# Fitting a minibinder to a bacterial DUF3806 protein

This site on a bacterial DUF3806 domain-containing protein poses a mixed chemical problem. It presents an exposed strand edge, acidic and basic patches, and hydrophobic side chains spread over several helices. A binder has to cover the oily surfaces while giving polar groups new partners for the water they lose.

Target sequence: MEQRVEAPNDEDLARIERQREWVRGHFEPASQPLYEEYDQKLRLLDAILQNGWIEPSETWKLQSLGITLGDAFVQRCGFEWVSVEDEYGRDPALRLPGTTIILYPLTMISKRVERGESVDVYSLIDGVAQKADELRASLQQPT

Starting minibinder, 65 residues: SSEEEEDLAKDVSVDGSNREEYRRYMLSAAEDEAAEKAAKAELEAIKKAAEEGGSLSSGIAFPPQ

A model of the two together, with the target as the first chain:
Amino acid sequence: MEQRVEAPNDEDLARIERQREWVRGHFEPASQPLYEEYDQKLRLLDAILQNGWIEPSETWKLQSLGITLGDAFVQRCGFEWVSVEDEYGRDPALRLPGTTIILYPLTMISKRVERGESVDVYSLIDGVAQKADELRASLQQPT
Amino acid sequence: SSEEEEDLAKDVSVDGSNREEYRRYMLSAAEDEAAEKAAKAELEAIKKAAEEGGSLSSGIAFPPQ
């Protein structure tokens, strides 16, 4: 089956929103608008991770953090949410517009925490953003 | 480290070559639904604890100590 990358449909957006809502819900009600600010997304993720509120076995929660990290990539790097469908199923992802560069944010935090690693989200987003820039440059390099 | 470089190459890649590795970490639909329900119930408990004397410092609800 060929991989298909396309704009999210309503069901895709609802799936993304349910996990986003769970993360945003960690702000008290009066503070939930802070979610829209890039720095506040990272501050929230860092607070959740550093205070140890999520057990490493709680994959859904860890992947919900990945949705918020994905929202931060949209703001930081200009990725766009897309849906990827192939023989494995249909899942959310980020694509850098005009390229074939795909980022899967849902597993960025979870795979590291499940291995017993501490995650610094500030360093993580910087490192992946740099890798994305390198990939973009390599696709444009004439030889 | 070499493990970090492999992680970055699996986090973001060209032509979707990281697709199969990504799927290894994903839950089934049934597992997702069950986990979501449990996580929502736990968040409501955290919010209740915060109202009863938990810290609301910096606008983020905290679980009880």

All structures and binding effects here come from evaluating computed models of the interface, and none is measured. Each variant is made from, and compared with, the best design so far, called the reference. Mutated positions always belong to the binder.

## 1. Position 42

Changing E to K at position 42 leaves a weaker predicted binder. In the binder's third helix, E42 forms a salt bridge with target K61 but also lies near target E58. Lysine might suit E58 while repelling K61, though the variant gives no reliable structure in which to check this. The starting design remains the reference.

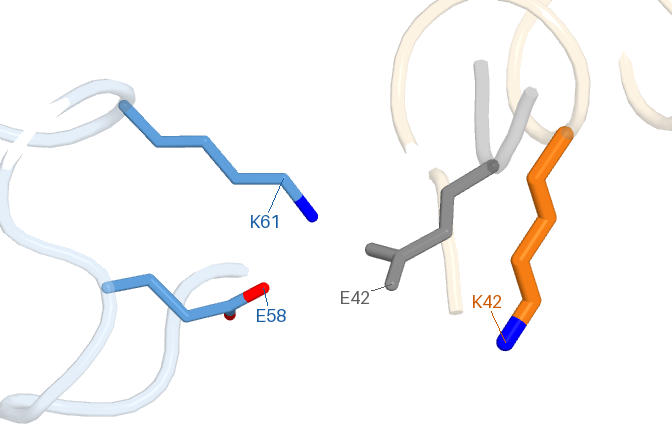
E to K at position 42, with the old side chain in gray, the new one in orange, and target E58 and K61 in blue. Each close-up shows one of several predicted models, with close polar atoms joined by dashes; the text counts only contacts that most of the models share.

## 2. Positions 60 and 61

For the binder carrying I to L at position 60 and A to K at position 61, predicted association is on par with the reference. In the binder's tail, I60 rests against target F27, L44 and W53, whereas L60 meets target H26. Binder K61 loses alanine's backbone hydrogen bond to H26 and only grazes W53. The contacts do not explain why these losses cost so little. Neither mutation is kept.

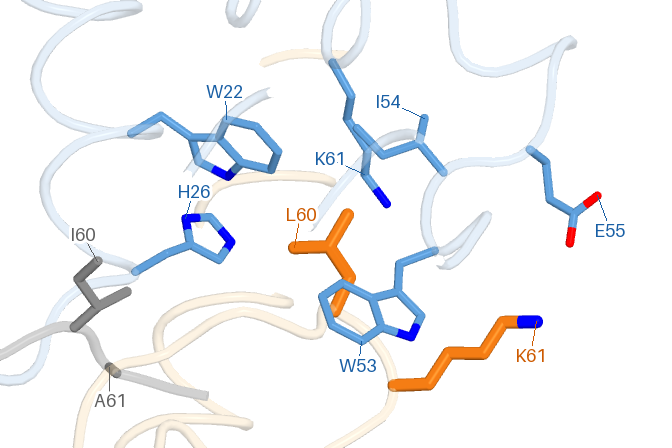
I to L at position 60 and A to K at position 61 near target H26 and W53, with the old binder overlaid on the new pose.

## 3. Positions 36 and 39

If E to D at position 36 and A to R at position 39 are introduced, binding is expected to weaken. Binder E36 pairs with target R18, while binder A39 nestles among target W22, W60 and K61. Aspartate may fall short, or arginine may crowd its neighbors, but with paired mutations and no dependable model the cause stays open. Both are dropped.

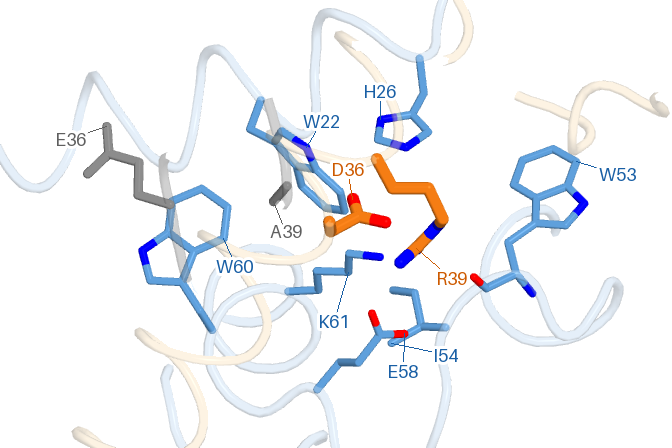
E to D at position 36 and A to R at position 39, overlaid on the earlier pose near target W22, W60 and K61.

## 4. Position 8

Changing L to K at position 8 yields an equally good predicted binder. The leucine, in the first helix, touches target V128, and the lysine lies against target G127 and K131. Its long carbon chain may replace some of leucine's packing. The reference keeps L8.

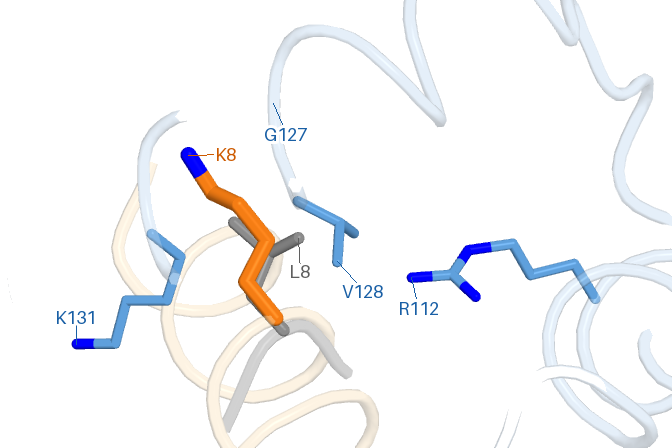
L to K at position 8, beside target G127, V128 and K131.

## 5. Positions 10 and 59

With K to T at position 10 and G to Q at position 59, modelled association is favored over the reference. Binder Q59 retains the backbone hydrogen bond to target E28, and adds contact with target S31 and a hydrogen bond to target R43, which loses its bond to binder S58. Position 10 only skims the target before and after. Glutamine looks the likelier contributor, but neither mutation is tested alone. Both enter the new reference.

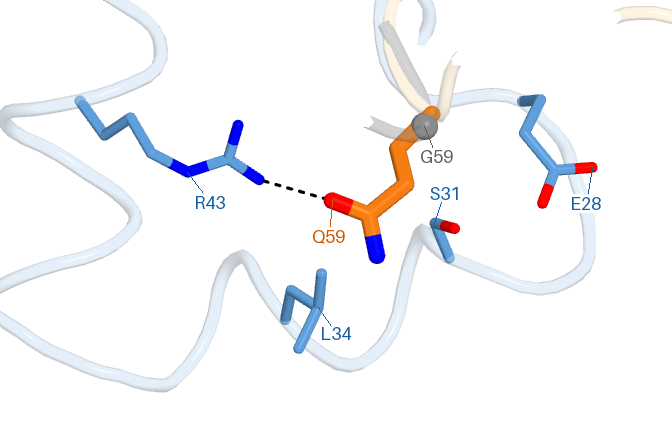
G to Q at position 59, with target E28, S31 and R43.

## 6. Position 19

If R to Y at position 19 is introduced, binding is predicted to weaken. From the second helix, binder R19 forms salt bridges with target D86 and D91 and a hydrogen bond to the backbone of target G89. Tyrosine hydrogen-bonds to D86 and touches target M1, Q3 and Y104, but this acidic patch probably misses the positive charge. R19 stays.

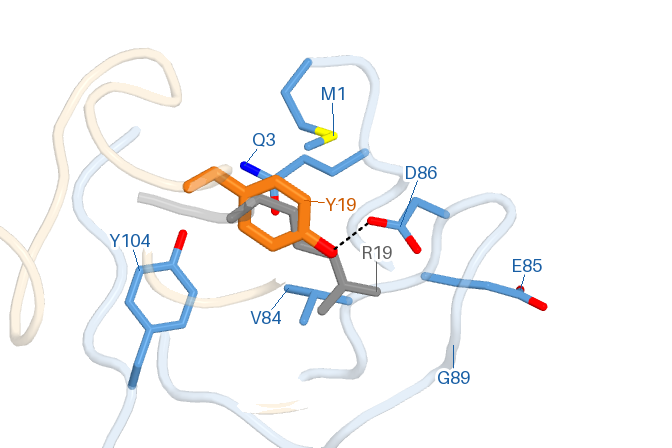
R to Y at position 19, among target M1, Q3, D86 and Y104.

## 7. Position 56

Changing L to Y at position 56 leaves predicted binding much as it was. The loop leucine has no lasting target contact, while tyrosine reaches target E28. Elsewhere binder L27 slips away from target T59 and W60, so gains and losses may cancel. The mutation is not kept.

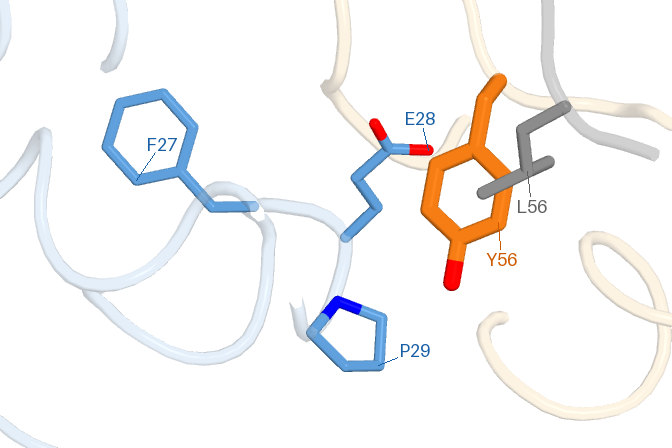
L to Y at position 56 near target F27, E28 and P29, with the old binder overlaid on the new pose.

## 8. Positions 13 and 62

For the binder carrying S to H at position 13 and F to L at position 62, computed association matches the reference. Binder H13 preserves the strand's backbone hydrogen bond to target I102. Binder F62 only brushes target N51 in this reference, while leucine settles against target A47, I48 and N51. Meanwhile binder D15 loses its hydrogen bonds to target T100, possibly offsetting that packing. The reference is unchanged.

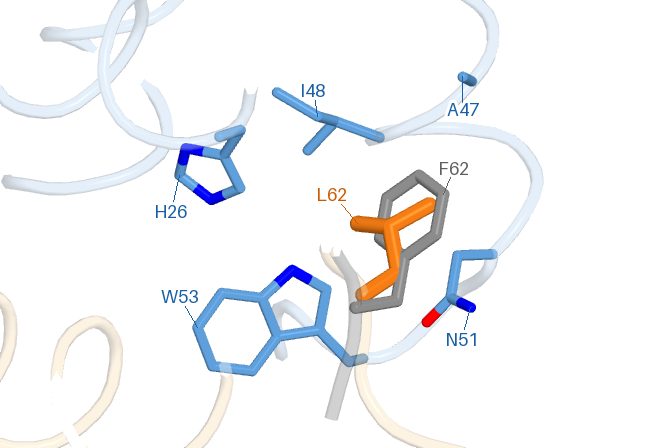
F to L at position 62, with target A47, I48 and N51.

## 9. Position 23

If R to L at position 23 is introduced, binding is expected to stay about the same. Leucine still leans on target Y88 but gives up arginine's hydrogen bond to that residue's backbone and its salt bridge with target D91. Binder Y22 gains a hydrogen bond to D91, which may compensate. R23 is retained.

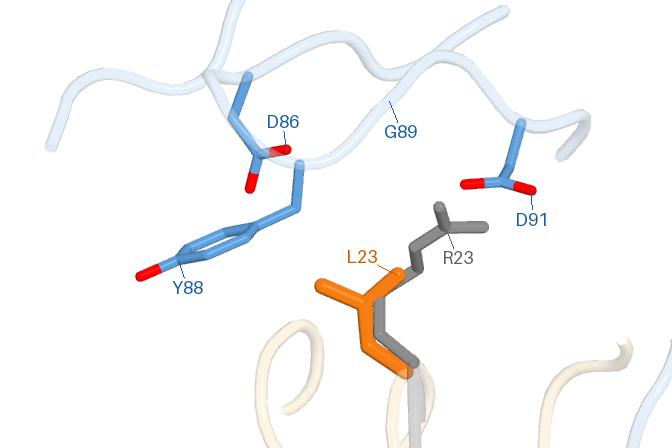
R to L at position 23, beside target Y88 and D91.

## 10. Position 32

Changing D to I at position 32 gives a binder predicted to be just as good. Both side chains lie against target W60, and the more hydrophobic one finds no additional partner, suggesting that this contact is not very selective. The reference keeps D32.

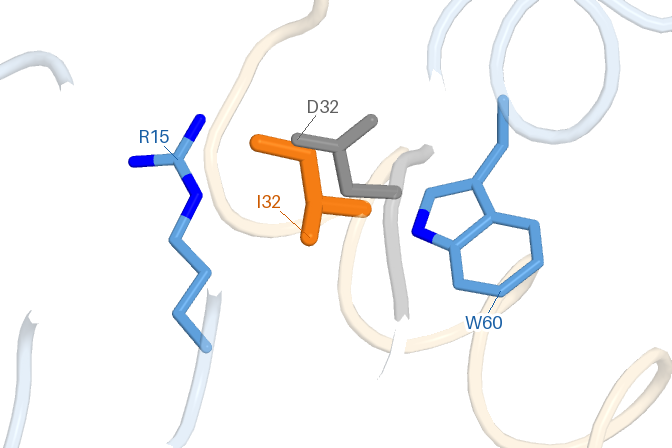
D to I at position 32, with target R15 and W60.

## 11. Position 15

With D to N at position 15, predicted association is level with the reference. Asparagine has nearly the shape of aspartate and reproduces its backbone and side-chain hydrogen bonds to target T100. The negative charge therefore seems dispensable in this loop. D15 stays.

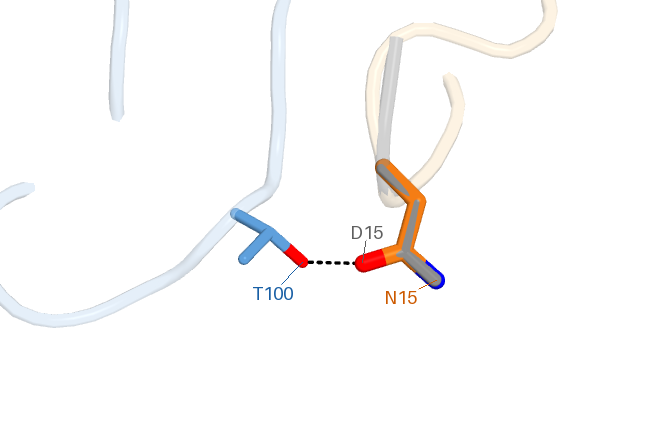
D to N at position 15, next to target T100.

## 12. Position 35

If A to M at position 35 is introduced, binding is predicted to improve. Alanine in the third helix touches target W60, while methionine extends to target T59 as well. The longer, flexible side chain plausibly covers more nonpolar surface, even though binder D32 loses its own contact with W60. This variant becomes the reference.

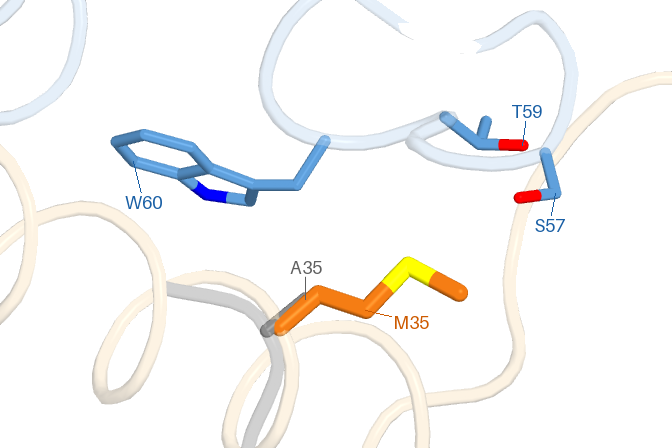
A to M at position 35, with target S57, T59 and W60.

## 13. Position 42

Changing E to R at position 42 makes for a weaker predicted binder. The salt bridge to target K61 disappears, and arginine finds no stable partner, even with target E58 nearby. Since lysine also fares worse here, pairing with K61 appears to outweigh any repulsion from E58. E42 is retained.

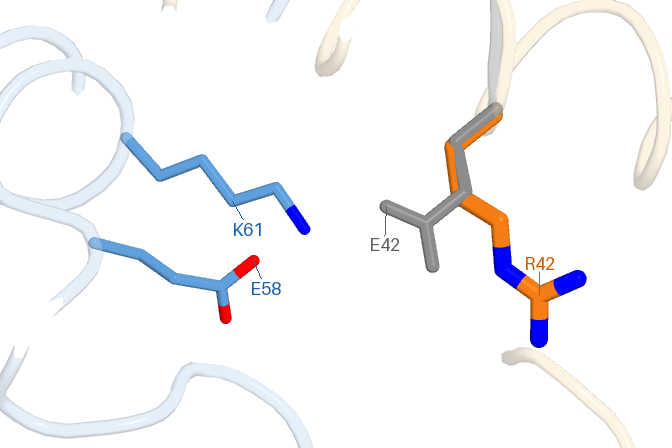
E to R at position 42, near target E58 and K61.

## 14. Position 60

For the binder carrying I to Y at position 60, computed association is favored over the reference. Tyrosine keeps isoleucine's contacts with target F27 and L44 and adds target A47. Nearby, binder F62 gains contacts with target H26 and L44, so the ring may both fill this hydrophobic patch and seat the tail better. Y60 joins the reference.

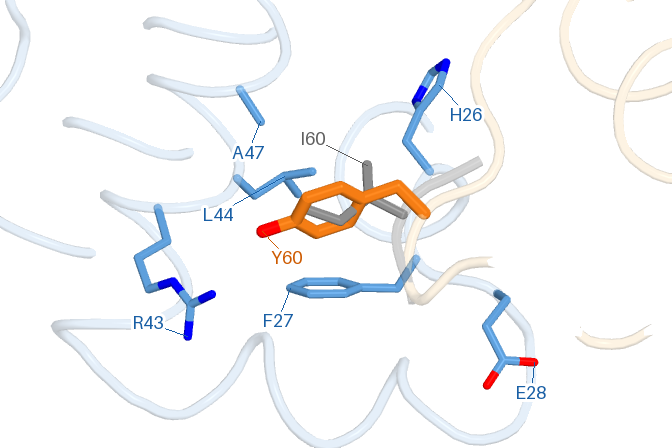
I to Y at position 60, among target F27, L44 and A47.

## 15. Positions 11 and 60

If D to F at position 11 and Y to L at position 60 are introduced, binding is expected to weaken greatly. Binder D11 forms salt bridges with target K111 and R112 and a backbone hydrogen bond with target Y104. In the variant the binder shifts, and F11 lies instead by target V5, R95, T100 and I102. Binder L60 leaves the hydrophobic patch and scarcely reaches target H26 and W53. Either loss could matter, and both mutations are discarded.

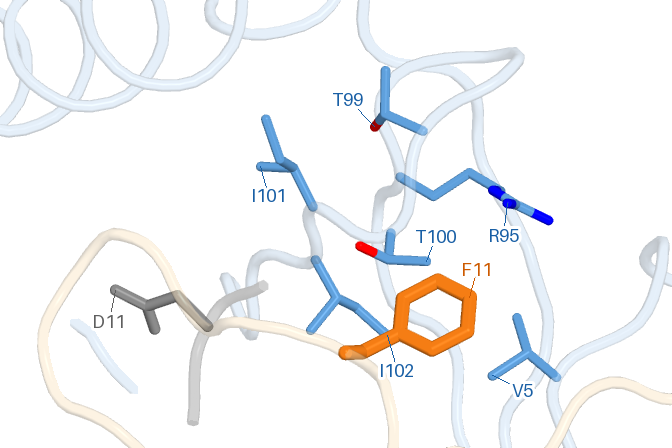
D to F at position 11 near target V5, R95, T100 and I102, with the old binder overlaid on the new pose.

## 16. Positions 23 and 62

Changing R to Y at position 23 and F to D at position 62 leaves a far weaker predicted binder. Binder Y23 holds on to target Y88 but loses the salt bridge with target D91. Binder F62 covers a surface that includes target L44, A47, I48 and W53, whereas aspartate moves beside the like-charged target E28, hydrogen-bonding to its backbone and to target S31. Because leucine is tolerated at position 23, lost packing at 62 is the likelier cause, though it is not isolated. The reference stands.

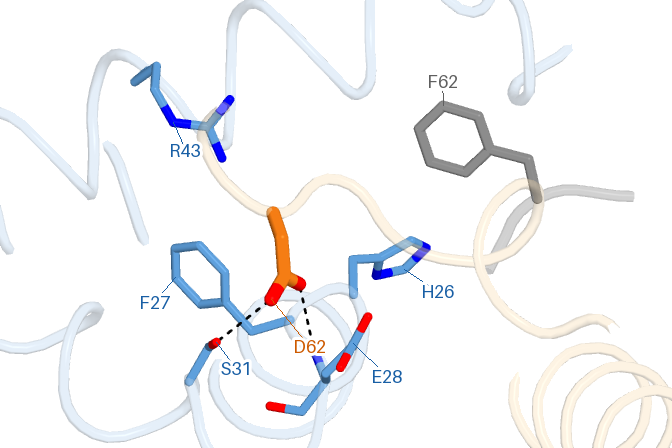
F to D at position 62 near target F27, E28 and S31, with the old binder overlaid on the new pose.

## 17. Position 60

With Y to F at position 60, modelled association is on par with the reference. Phenylalanine preserves the contacts with target F27, L44 and A47 and also touches target R43. This suggests that tyrosine's benefit comes from its ring and owes little to its hydroxyl. Y60 stays.

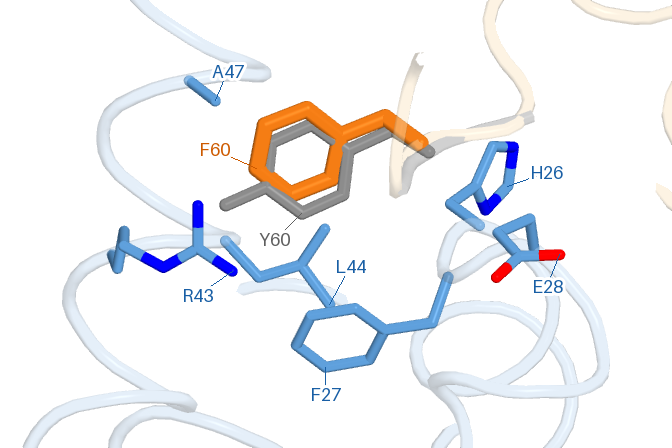
Y to F at position 60, with target F27, R43, L44 and A47.

## 18. Position 61

If A to Q at position 61 is introduced, predicted binding hardly changes. The backbone hydrogen bond to target H26 persists, while packing moves from H26 to target E28, apparently an even exchange. The reference keeps A61.

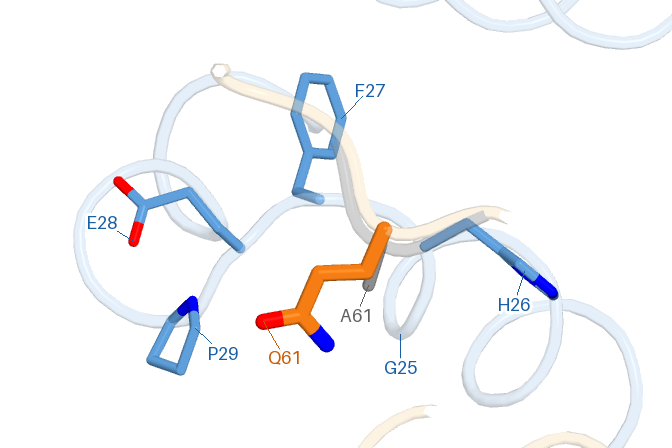
A to Q at position 61, beside target H26 and E28.

## What this target wants from a binder

The best design is variant 14, which is predicted to bind far better than the start. It carries K to T at position 10, A to M at position 35, G to Q at position 59 and I to Y at position 60.

Final sequence: SSEEEEDLATDVSVDGSNREEYRRYMLSAAEDEAMEKAAKAELEAIKKAAEEGGSLSSQYAFPPQ

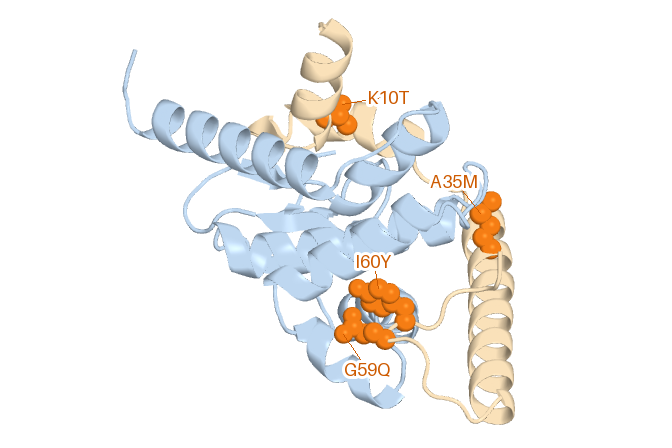
The final complex, with the target in pale blue, the binder in pale orange and the side chains that differ from the start as orange spheres.

The predictions favor charges matched to the target: arginine at binder position 19 for target D86 and D91, glutamate at 42 for target K61, and probably aspartate at 11 for target K111 and R112. Binder positions 11, 13 and 15 hydrogen-bond through their backbones along the target's strand edge, while binder V12 and V14, never varied here, lie against target L135 and its neighbors.

On the hydrophobic surfaces, the predictions favor methionine at binder position 35 against target T59 and W60, an aromatic ring at 60 against target F27, L44 and A47, and a nonpolar side chain at 62. Threonine at 10 and glutamine at 59 are supported only as a pair. Binder positions 8, 15, 23, 32, 56 and 61 each tolerate the single mutation tried there.

The predictions argue against a positive charge at binder position 42 and against trading the charge at 19 for a ring. With less certainty, because the mutations come in pairs, they also disfavor phenylalanine at 11, an acid at 62, and a shorter acid at 36 combined with a bulky side chain at 39.